# Substitutions in a minibinder against a gamma-glutamylcyclotransferase family protein

The target was a gamma-glutamylcyclotransferase family protein from Thiomicrorhabdus.

Target sequence: MEKNQYLFVYGSLRKRAARHDLIAAYCEYVSEAYLNGKLFEVAGYPGAIESSQPDDRVLGEVYRIVEREKLLAGLDEYEECSENFPLPHEYIRKKLAIDLADGKRIFSWVYIFNRDTSELMPITNGDYLAFLNLQLVDLAE

Starting binder sequence: SNYTEPELLRIYFLLIELAHIQGDKESFKKYFELMKELKENSKDPKFKDKAERAIRRVKREFLVN

Co-folded model of the target and the binder:
Amino acid sequence: MEKNQYLFVYGSLRKRAARHDLIAAYCEYVSEAYLNGKLFEVAGYPGAIESSQPDDRVLGEVYRIVEREKLLAGLDEYEECSENFPLPHEYIRKKLAIDLADGKRIFSWVYIFNRDTSELMPITNGDYLAFLNLQLVDLAE
Amino acid sequence: SNYTEPELLRIYFLLIELAHIQGDKESFKKYFELMKELKENSKDPKFKDKAERAIRRVKREFLVN
Repeated sequence: MEKNQYLFVYGSLRKRAARHDLIAAYCEYVSEAYLNGKLFEVAGYPGAIESSQPDDRVLGEVYRIVEREKLLAGLDEYEECSENFPLPHEYIRKKLAIDLADGKRIFSWVYIFNRDTSELMPITNGDYLAFLNLQLVDLAE
Repeated sequence: SNYTEPELLRIYFLLIELAHIQGDKESFKKYFELMKELKENSKDPKFKDKAERAIRRVKREFLVN
């Protein structure tokens, strides 16, 4: 019996984002997907937290992992949540339920924001790349 | 009219990202130095910690070390 593992990404690791290169060689794209969560703008980069409210959605992408150890070790370093970094970490890696575009639910690795969000700007539609694009267009004037 | 420290930190991060996308190394360097100065000049320890995390994010997101 083969057990697939998955990665859900919602920020800089997404297909059209700055550091997609960190995952591209180690996994295969599956689909867009949703985390039941809230998305915040941290300081020009996003952070998602889990939510108990069923309508709270964070848009992201799910990938099937083909090189688990290399992928997760590299991402733990990139997210500064490996054993090389002091606690508390800004992000923690969790396995969470993710809703796929076809309506199926899977469990996927997610890097969850692990600091207070009470003073952060919410990204209410949960789509970081759309939010970022609007911000960059506004700055370019 | 005037930006708060957190607002300015976010603006510098976005300008750095825009400069990166455009391949504009001069603007990238300019806004990154401004971000570092914003951290150093702040009198708010909570903000300085946030700015330090943002600076580390710029390095690992856009720079090769």

All structures and effects on binding described here were computed, not measured.

## Phe62Tyr

Phe62Tyr, in the binder's third helix, was predicted to impair binding severely. The phenylalanine had only grazed the target's Ala18, whereas the tyrosine settled against it. Elsewhere, binder Ala54 gained contact with target Ala43, but binder Leu9 and Phe13 both lost it, and Phe13 also left target Tyr45. Accommodating the added hydroxyl may have shifted the binder at the expense of its first helix. The starting design remained the parent, the design on which the next variant was built.

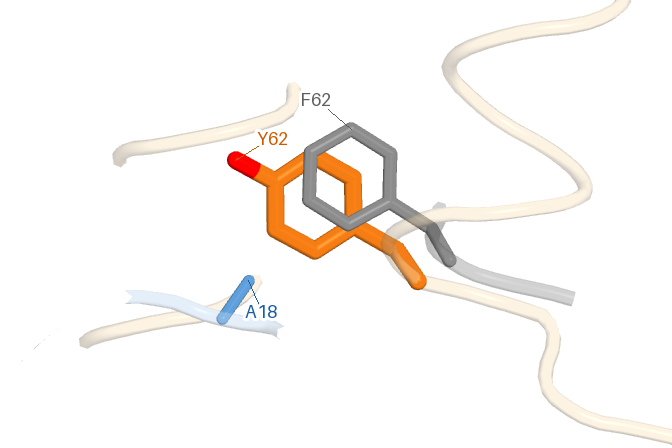
Phe62Tyr beside target Ala18, with the old side chain in gray, the new one in orange and the target's residues in blue. Dashes in these pictures mark polar contacts in a single prediction; the discussion ignores those that don't recur across predictions.

## Arg57Pro

The Arg57Pro variant was expected to be a far weaker binder and was dropped. From the third helix, Arg57 had formed a hydrogen bond to the target's Ser12, lain against its Tyr45 and made a salt bridge with its Glu79. With proline, the binder could not be placed reliably on the target. Proline has neither the reach nor the charge of arginine, and it lacks the backbone NH that helical hydrogen bonding needs, so both lost contacts and a distorted helix were plausible causes.

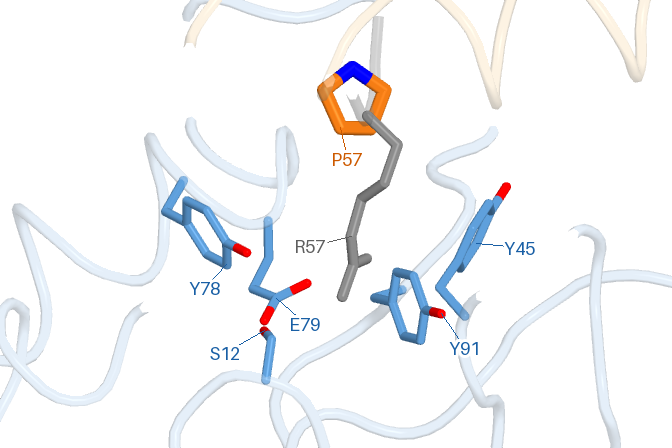
Arg57Pro, with the variant overlaid on the parent's pose, near target Ser12, Tyr45, Tyr78, Glu79 and Tyr91.

## Ile21Leu

Ile21Leu, in the first helix, was predicted to be harmful, so isoleucine stayed. Ile21 had made marginal contact with the target's Leu136, and leucine found no consistent partner. Binder Glu61 gained contact with target Arg19, but binder Arg10 lost target Met121 and its hydrogen bond to Gln135, and binder Leu18 left target Ala140. The two side chains differ only in branching, which suggested that a change of shape at the rim could alter how this helix sat.

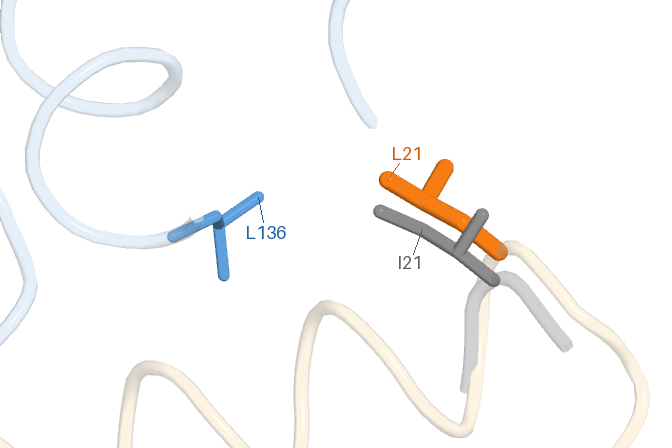
Ile21Leu and target Leu136.

## Leu14Pro

Leu14Pro was predicted to destabilize the complex greatly and was not kept. Leu14, in the binder's first helix, had rested against Gln135, Leu136 and Leu139 on a helical stretch of the target. Proline touched target Leu132 and Leu136, and new contacts appeared elsewhere, including a salt bridge from binder Lys50 to target Glu41. However, binder Arg10 lost its polar links to target Glu41 and Gln135, and binder Leu9 left target Ala43. The proline probably strained the helix that positioned these side chains.

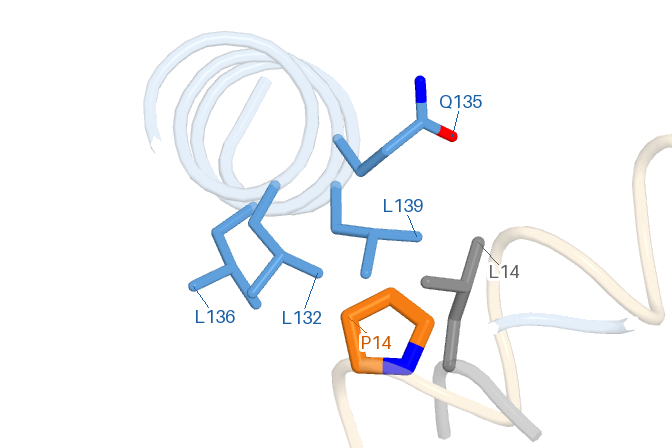
Leu14Pro among target Leu132, Gln135, Leu136 and Leu139.

## Lys46Arg

In the third helix, Lys46Arg was predicted to be very damaging, and the parent was retained. Lys46 had formed a salt bridge with Glu119 in a target loop. The variant gave no trustworthy binding arrangement, although it kept the positive charge. The broader guanidinium group may have fitted poorly, but there were no modelled contacts to support that explanation.

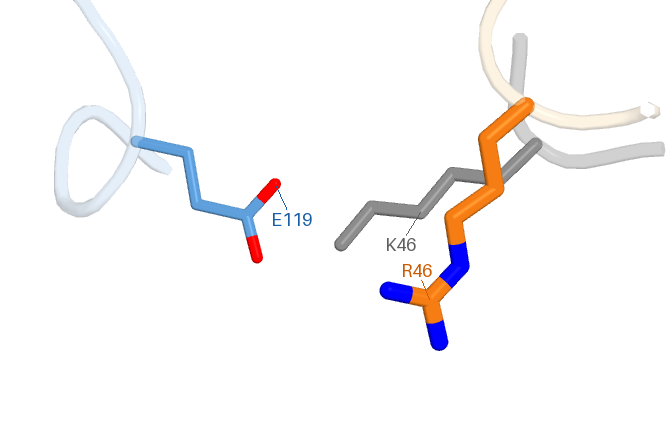
Lys46Arg next to target Glu119.

## Leu9Lys

Leu9Lys was expected to give a much weaker binder and was discarded. Leu9, in the first helix, had leaned on the target's Ala43, and with lysine the binder's position became uncertain. A charged amine is costly to strip of water, and an alanine methyl group offers little in return, which may have accounted for the result.

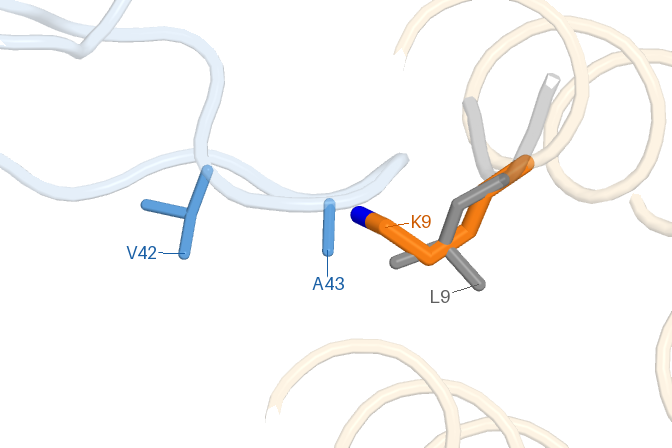
Leu9Lys near target Val42 and Ala43.

## Glu61Met

Glu61Met, in the third helix, was predicted to improve binding greatly. Glutamate had lain against the target's Ser12. Methionine instead nestled against target Arg19 and Tyr78, with a backbone hydrogen bond to Arg19. A flexible, uncharged side chain probably suited the tyrosine ring and the aliphatic stem of the arginine better than a carboxylate did.

The predicted gain came despite the loss of the salt bridge between binder Arg10 and target Glu41, and of the contacts from binder Leu14 and Leu18 to target Leu139 and Ala140, respectively. This variant became the parent.

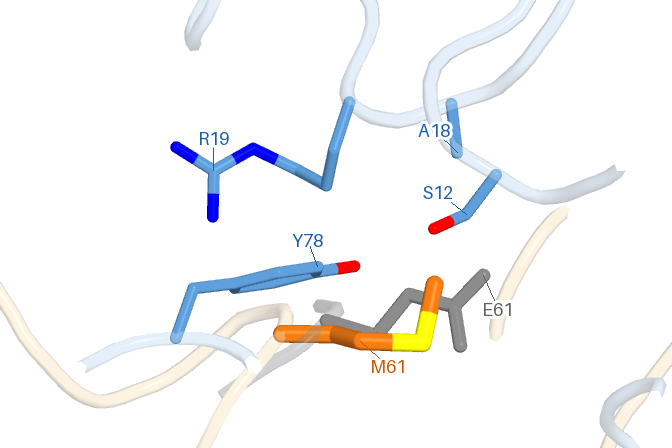
Glu61Met with target Ser12, Ala18, Arg19 and Tyr78.

## Phe13Val

Phe13Val was predicted to impair binding and was not carried forward. The phenyl ring, projecting from the first helix, had covered Gly44 and Tyr45 in a target loop. Valine reached only Gly44, and a new contact between binder Arg57 and target Tyr78 did not compensate. Valine was probably too short to span this surface, and its beta branching is also less favorable in a helix.

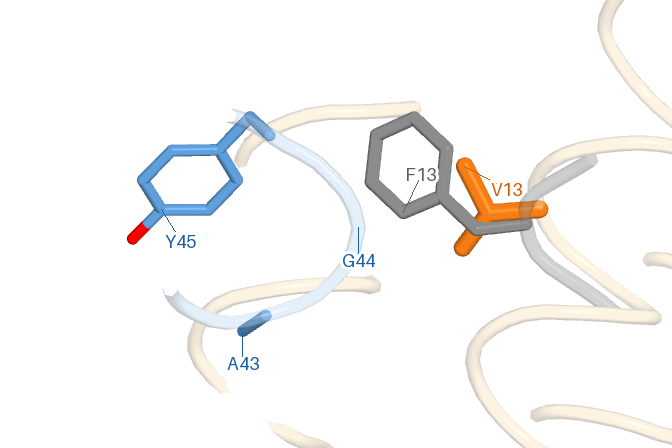
Phe13Val facing target Ala43, Gly44 and Tyr45.

## Leu18Asn

With Leu18Asn in the first helix, the design was expected to be a weaker binder, so leucine was kept. Both side chains touched the target's Leu136, and the contacts alone did not explain the difference. One possibility was that the polar amide made a poorer partner for a hydrophobic leucine.

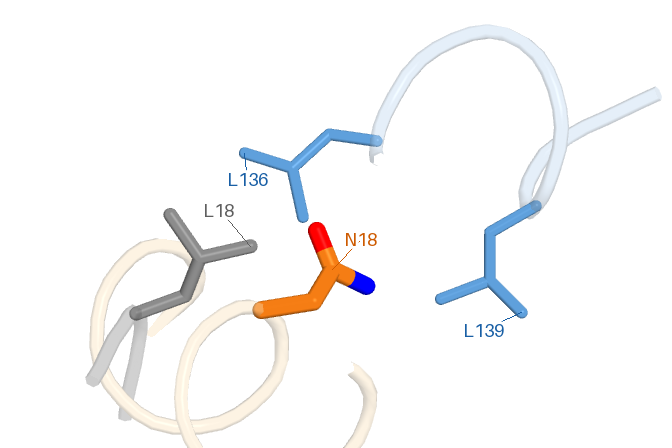
Leu18Asn beside target Leu136 and Leu139.

## Met61Lys

Met61Lys was predicted to destabilize the complex. Lysine lay against the target's Ala18, giving up methionine's contacts with Arg19 and Tyr78 and the backbone hydrogen bond. Binder Lys50 also left target Ala43, while the first helix gained contacts with target Leu136 and Leu139. Lysine is long and flexible like methionine, so its charge was the likelier problem. Met61 stayed in the parent.

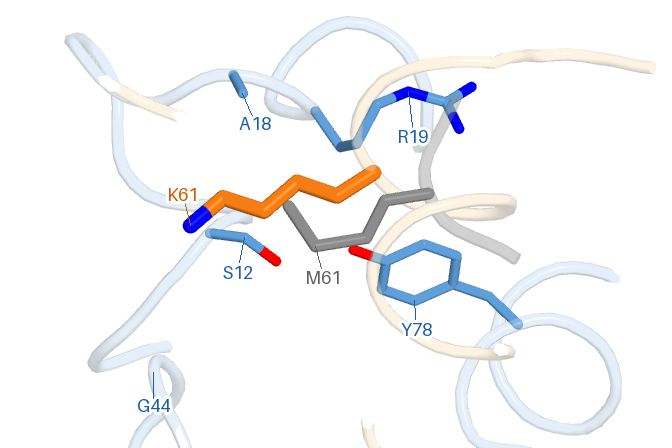
Met61Lys among target Ser12, Ala18, Arg19, Gly44 and Tyr78.

## His20Trp

His20Trp, in the first helix, was predicted to be advantageous. Histidine had made no lasting contact with the target, and tryptophan just brushed its Ala18 and Arg19. Firmer gains appeared nearby, where binder Leu14 met target Leu132 and binder Glu17 met target Ala18. The large indole may therefore have acted indirectly, by adjusting how its neighbors were seated. The variant, carrying His20Trp/Glu61Met, became the parent.

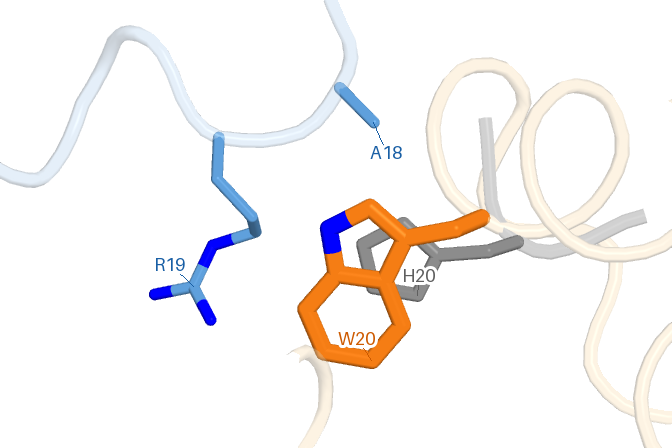
His20Trp near target Ala18 and Arg19.

## Phe13Tyr

Phe13Tyr was predicted to be very harmful and was set aside. Tyrosine covered the target's Gly44 and Tyr45 as phenylalanine had. Binder Trp20 even gained contact with target Arg19, and binder Lys50 a salt bridge with target Glu41, so the contacts left the outcome unexplained. The hydroxyl may have been buried without a hydrogen-bond partner. Together with the valine variant, this pointed to a preference for a large, wholly nonpolar side chain.

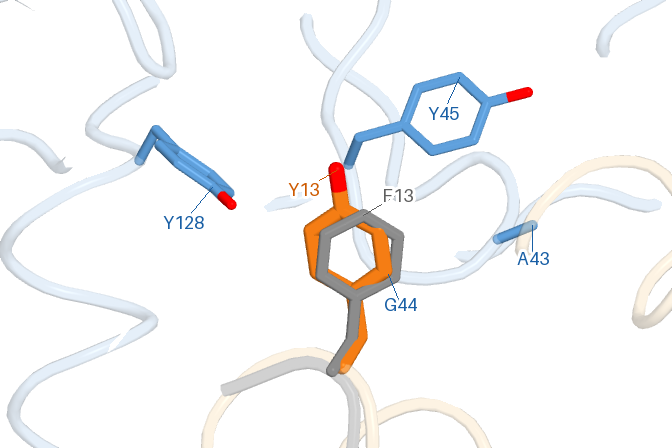
Phe13Tyr with target Ala43, Gly44, Tyr45 and Tyr128.

## Met61Glu

Met61Glu, which restored the starting residue with Trp20 now present, was expected to give a far weaker binder. Glutamate kept the backbone hydrogen bond to target Arg19 and the contact with Tyr78, and it added hydrogen bonds to target Ser12 and Tyr78. Binder Trp20 and Arg60 also made new contacts, but binder Arg10, Leu14 and Arg60 parted from target Phe131, Leu132 and Phe85, respectively.

The new hydrogen bonds may not have repaid the cost of removing a carboxylate from water. Side chains of either charge had now fared worse than methionine, which was retained.

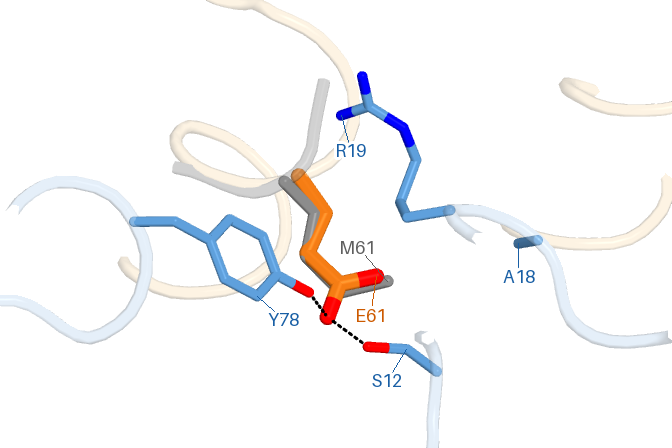
Met61Glu beside target Ser12, Ala18, Arg19 and Tyr78.

## Glu17Asn

Glu17Asn, in the first helix, was predicted to impair binding sharply and was dropped. Glutamate had rested on the target's Ala18, whereas the shorter asparagine only skimmed target Leu132. Contacts were reshuffled along the helix: binder Arg10 regained its salt bridge with target Glu41 but left Met121 and Phe131, binder Leu9 returned to target Ala43, and binder Leu14 replaced Ile11 against target Leu139. Asparagine's shorter reach and low helix propensity may both have contributed.

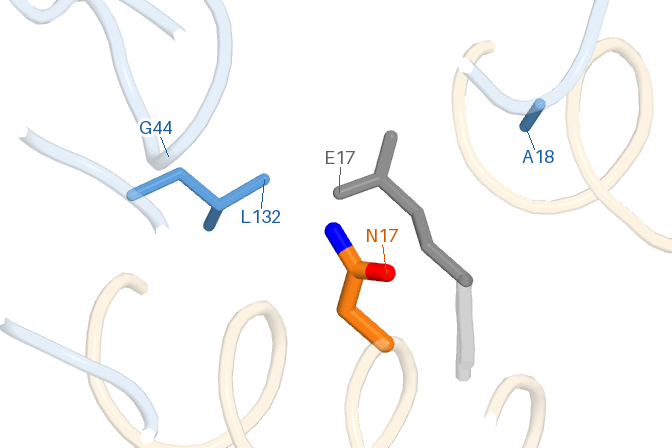
Glu17Asn with target Ala18, Gly44 and Leu132.

## Tyr3Phe

Tyr3Phe, in the binder's N-terminal loop, was predicted to be tolerated, with binding about unchanged. Tyrosine had lain at the fringe of the target's Asp138 and Leu139. Phenylalanine made fuller contact with Leu139, while binder Leu14 lost target Gln135, and these changes may have offset each other. The parent kept Tyr3.

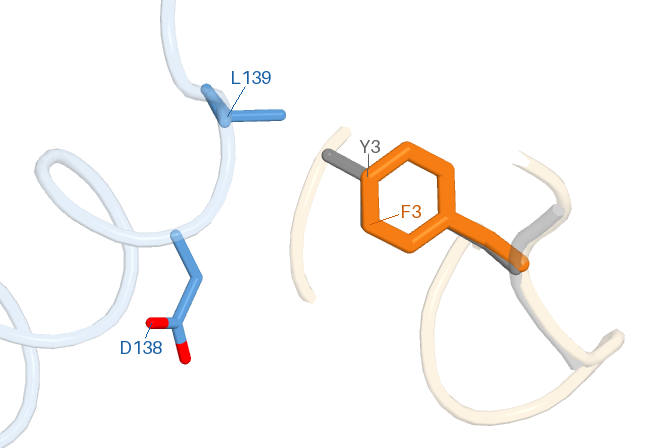
Tyr3Phe near target Asp138 and Leu139.

## Arg57Leu

Arg57Leu was predicted to destabilize the complex severely and was not adopted. In this parent, Arg57 lay along the target's Tyr45 and paired with its Glu79, and with leucine no dependable bound arrangement emerged. Unlike proline, leucine is well suited to a helix. The similar outcomes therefore suggested that the arginine's own length and charge mattered, beyond any effect on the backbone.

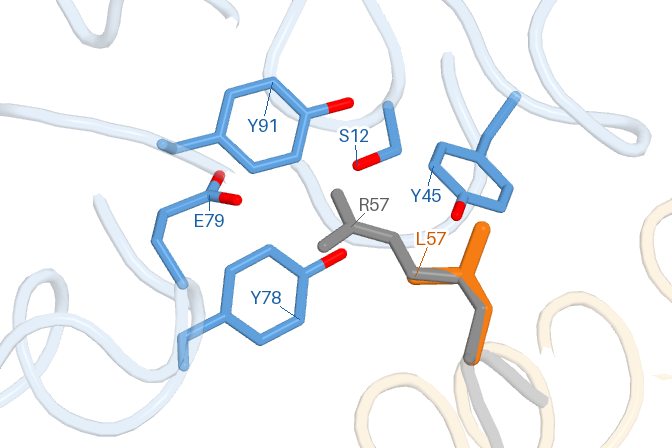
Arg57Leu, with the variant superimposed on the parent's pose, among target Ser12, Tyr45, Tyr78, Glu79 and Tyr91.

## Leu14Ser

Leu14Ser was predicted to be damaging, and leucine stayed. It had fitted against the target's Leu132, Gln135 and Leu136, whereas serine offered only a hydrogen bond to Gln135. Binder Trp20 gained contact with target Ala18, and binder Lys50 paired with target Glu41, without making up the difference. The small polar side chain probably left this largely hydrophobic patch poorly covered.

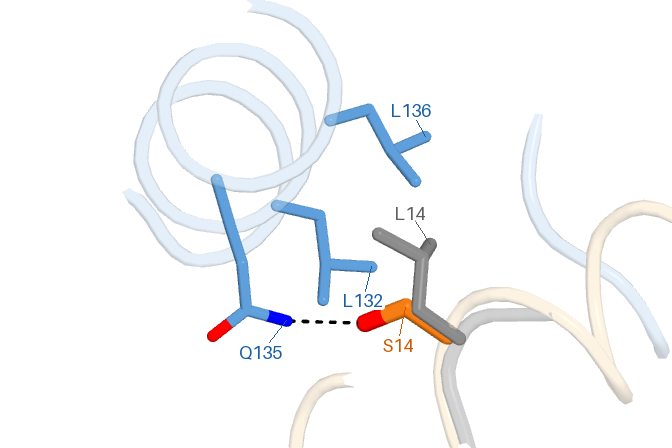
Leu14Ser facing target Leu132, Gln135 and Leu136.

## Ala54Glu

The Ala54Glu variant was expected to be a much weaker binder and was discarded. The methyl group of Ala54, in the third helix, had sat against the target's Ala43. With glutamate, no clear binding position was found. A gap filled by alanines probably had little room for a longer side chain, especially a charged one.

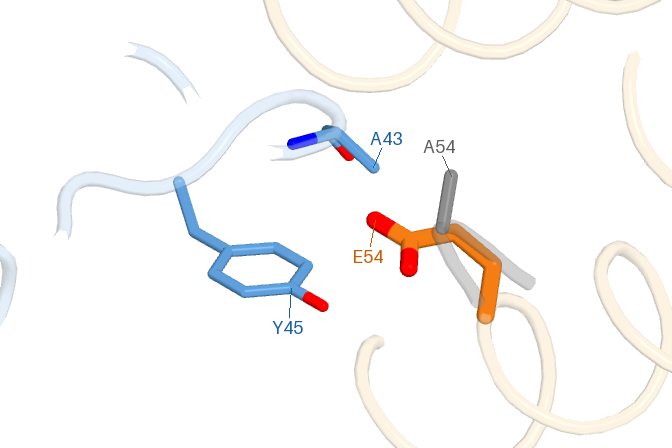
Ala54Glu next to target Ala43 and Tyr45.

## Glu37Lys

Glu37Lys, in the second helix, was predicted to be harmless but brought no clear gain. Neither side chain made persistent contact with the target, which probably explained why reversing the charge mattered so little. The parent was left unchanged.

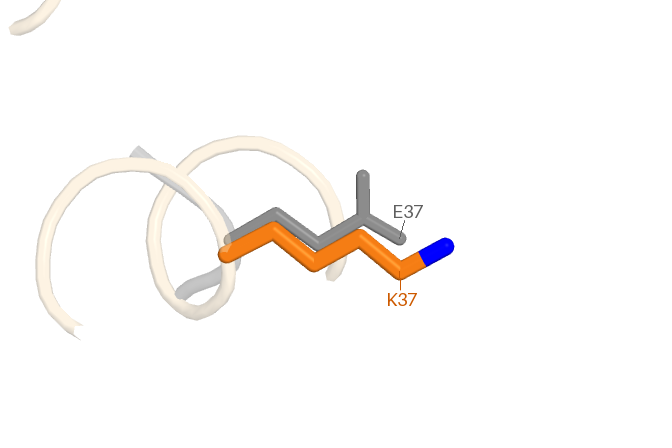
Glu37Lys, with no target residue near enough to be drawn.

## His20Trp/Glu61Met and what the target favors

The best design overall carried His20Trp/Glu61Met. It was expected to be a far stronger binder than the starting design, and its interface was modelled with confidence.

Final binder sequence: SNYTEPELLRIYFLLIELAWIQGDKESFKKYFELMKELKENSKDPKFKDKAERAIRRVKRMFLVN

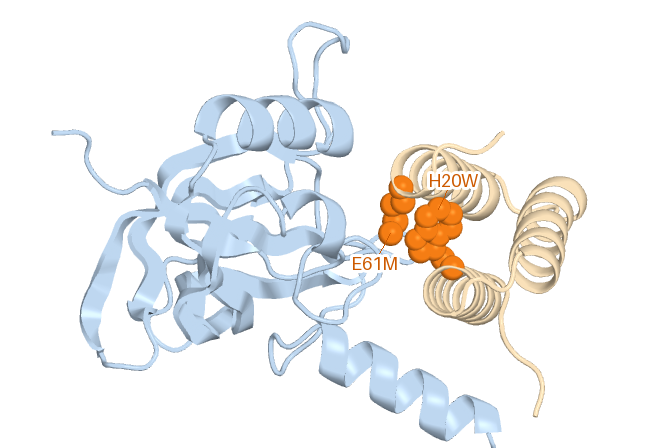
The whole final complex, with the target in pale blue, the binder in pale orange and the His20Trp/Glu61Met side chains as orange spheres.

The predictions favored an interface carried by the binder's first and third helices. In the first, they preferred phenylalanine at position 13 over the target's Gly44 and Tyr45, and leucines at 14 and 18 against the helical patch around target Leu136. Near target Ala18, they preferred glutamate to asparagine at 17, tryptophan to histidine at 20 and isoleucine to leucine at 21.

In the third helix, they favored a small side chain at 54 against target Ala43, lysine at 46 opposite target Glu119, and arginine at 57 for target Tyr45 and Glu79. The largest predicted gain came from uncharged methionine at 61, beside target Arg19 and Tyr78. Binder Arg10, Arg53, Arg56 and Arg60 also made polar contacts, but their importance was not tested by substitution.

The predictions argued against proline in the interface helices, charge at 9, 54 or 61, small polar replacements for Leu14 or Leu18, and an added hydroxyl on Phe13 or Phe62. Neither a conservative substitution nor an extra hydrogen bond was enough to ensure that predicted binding would hold.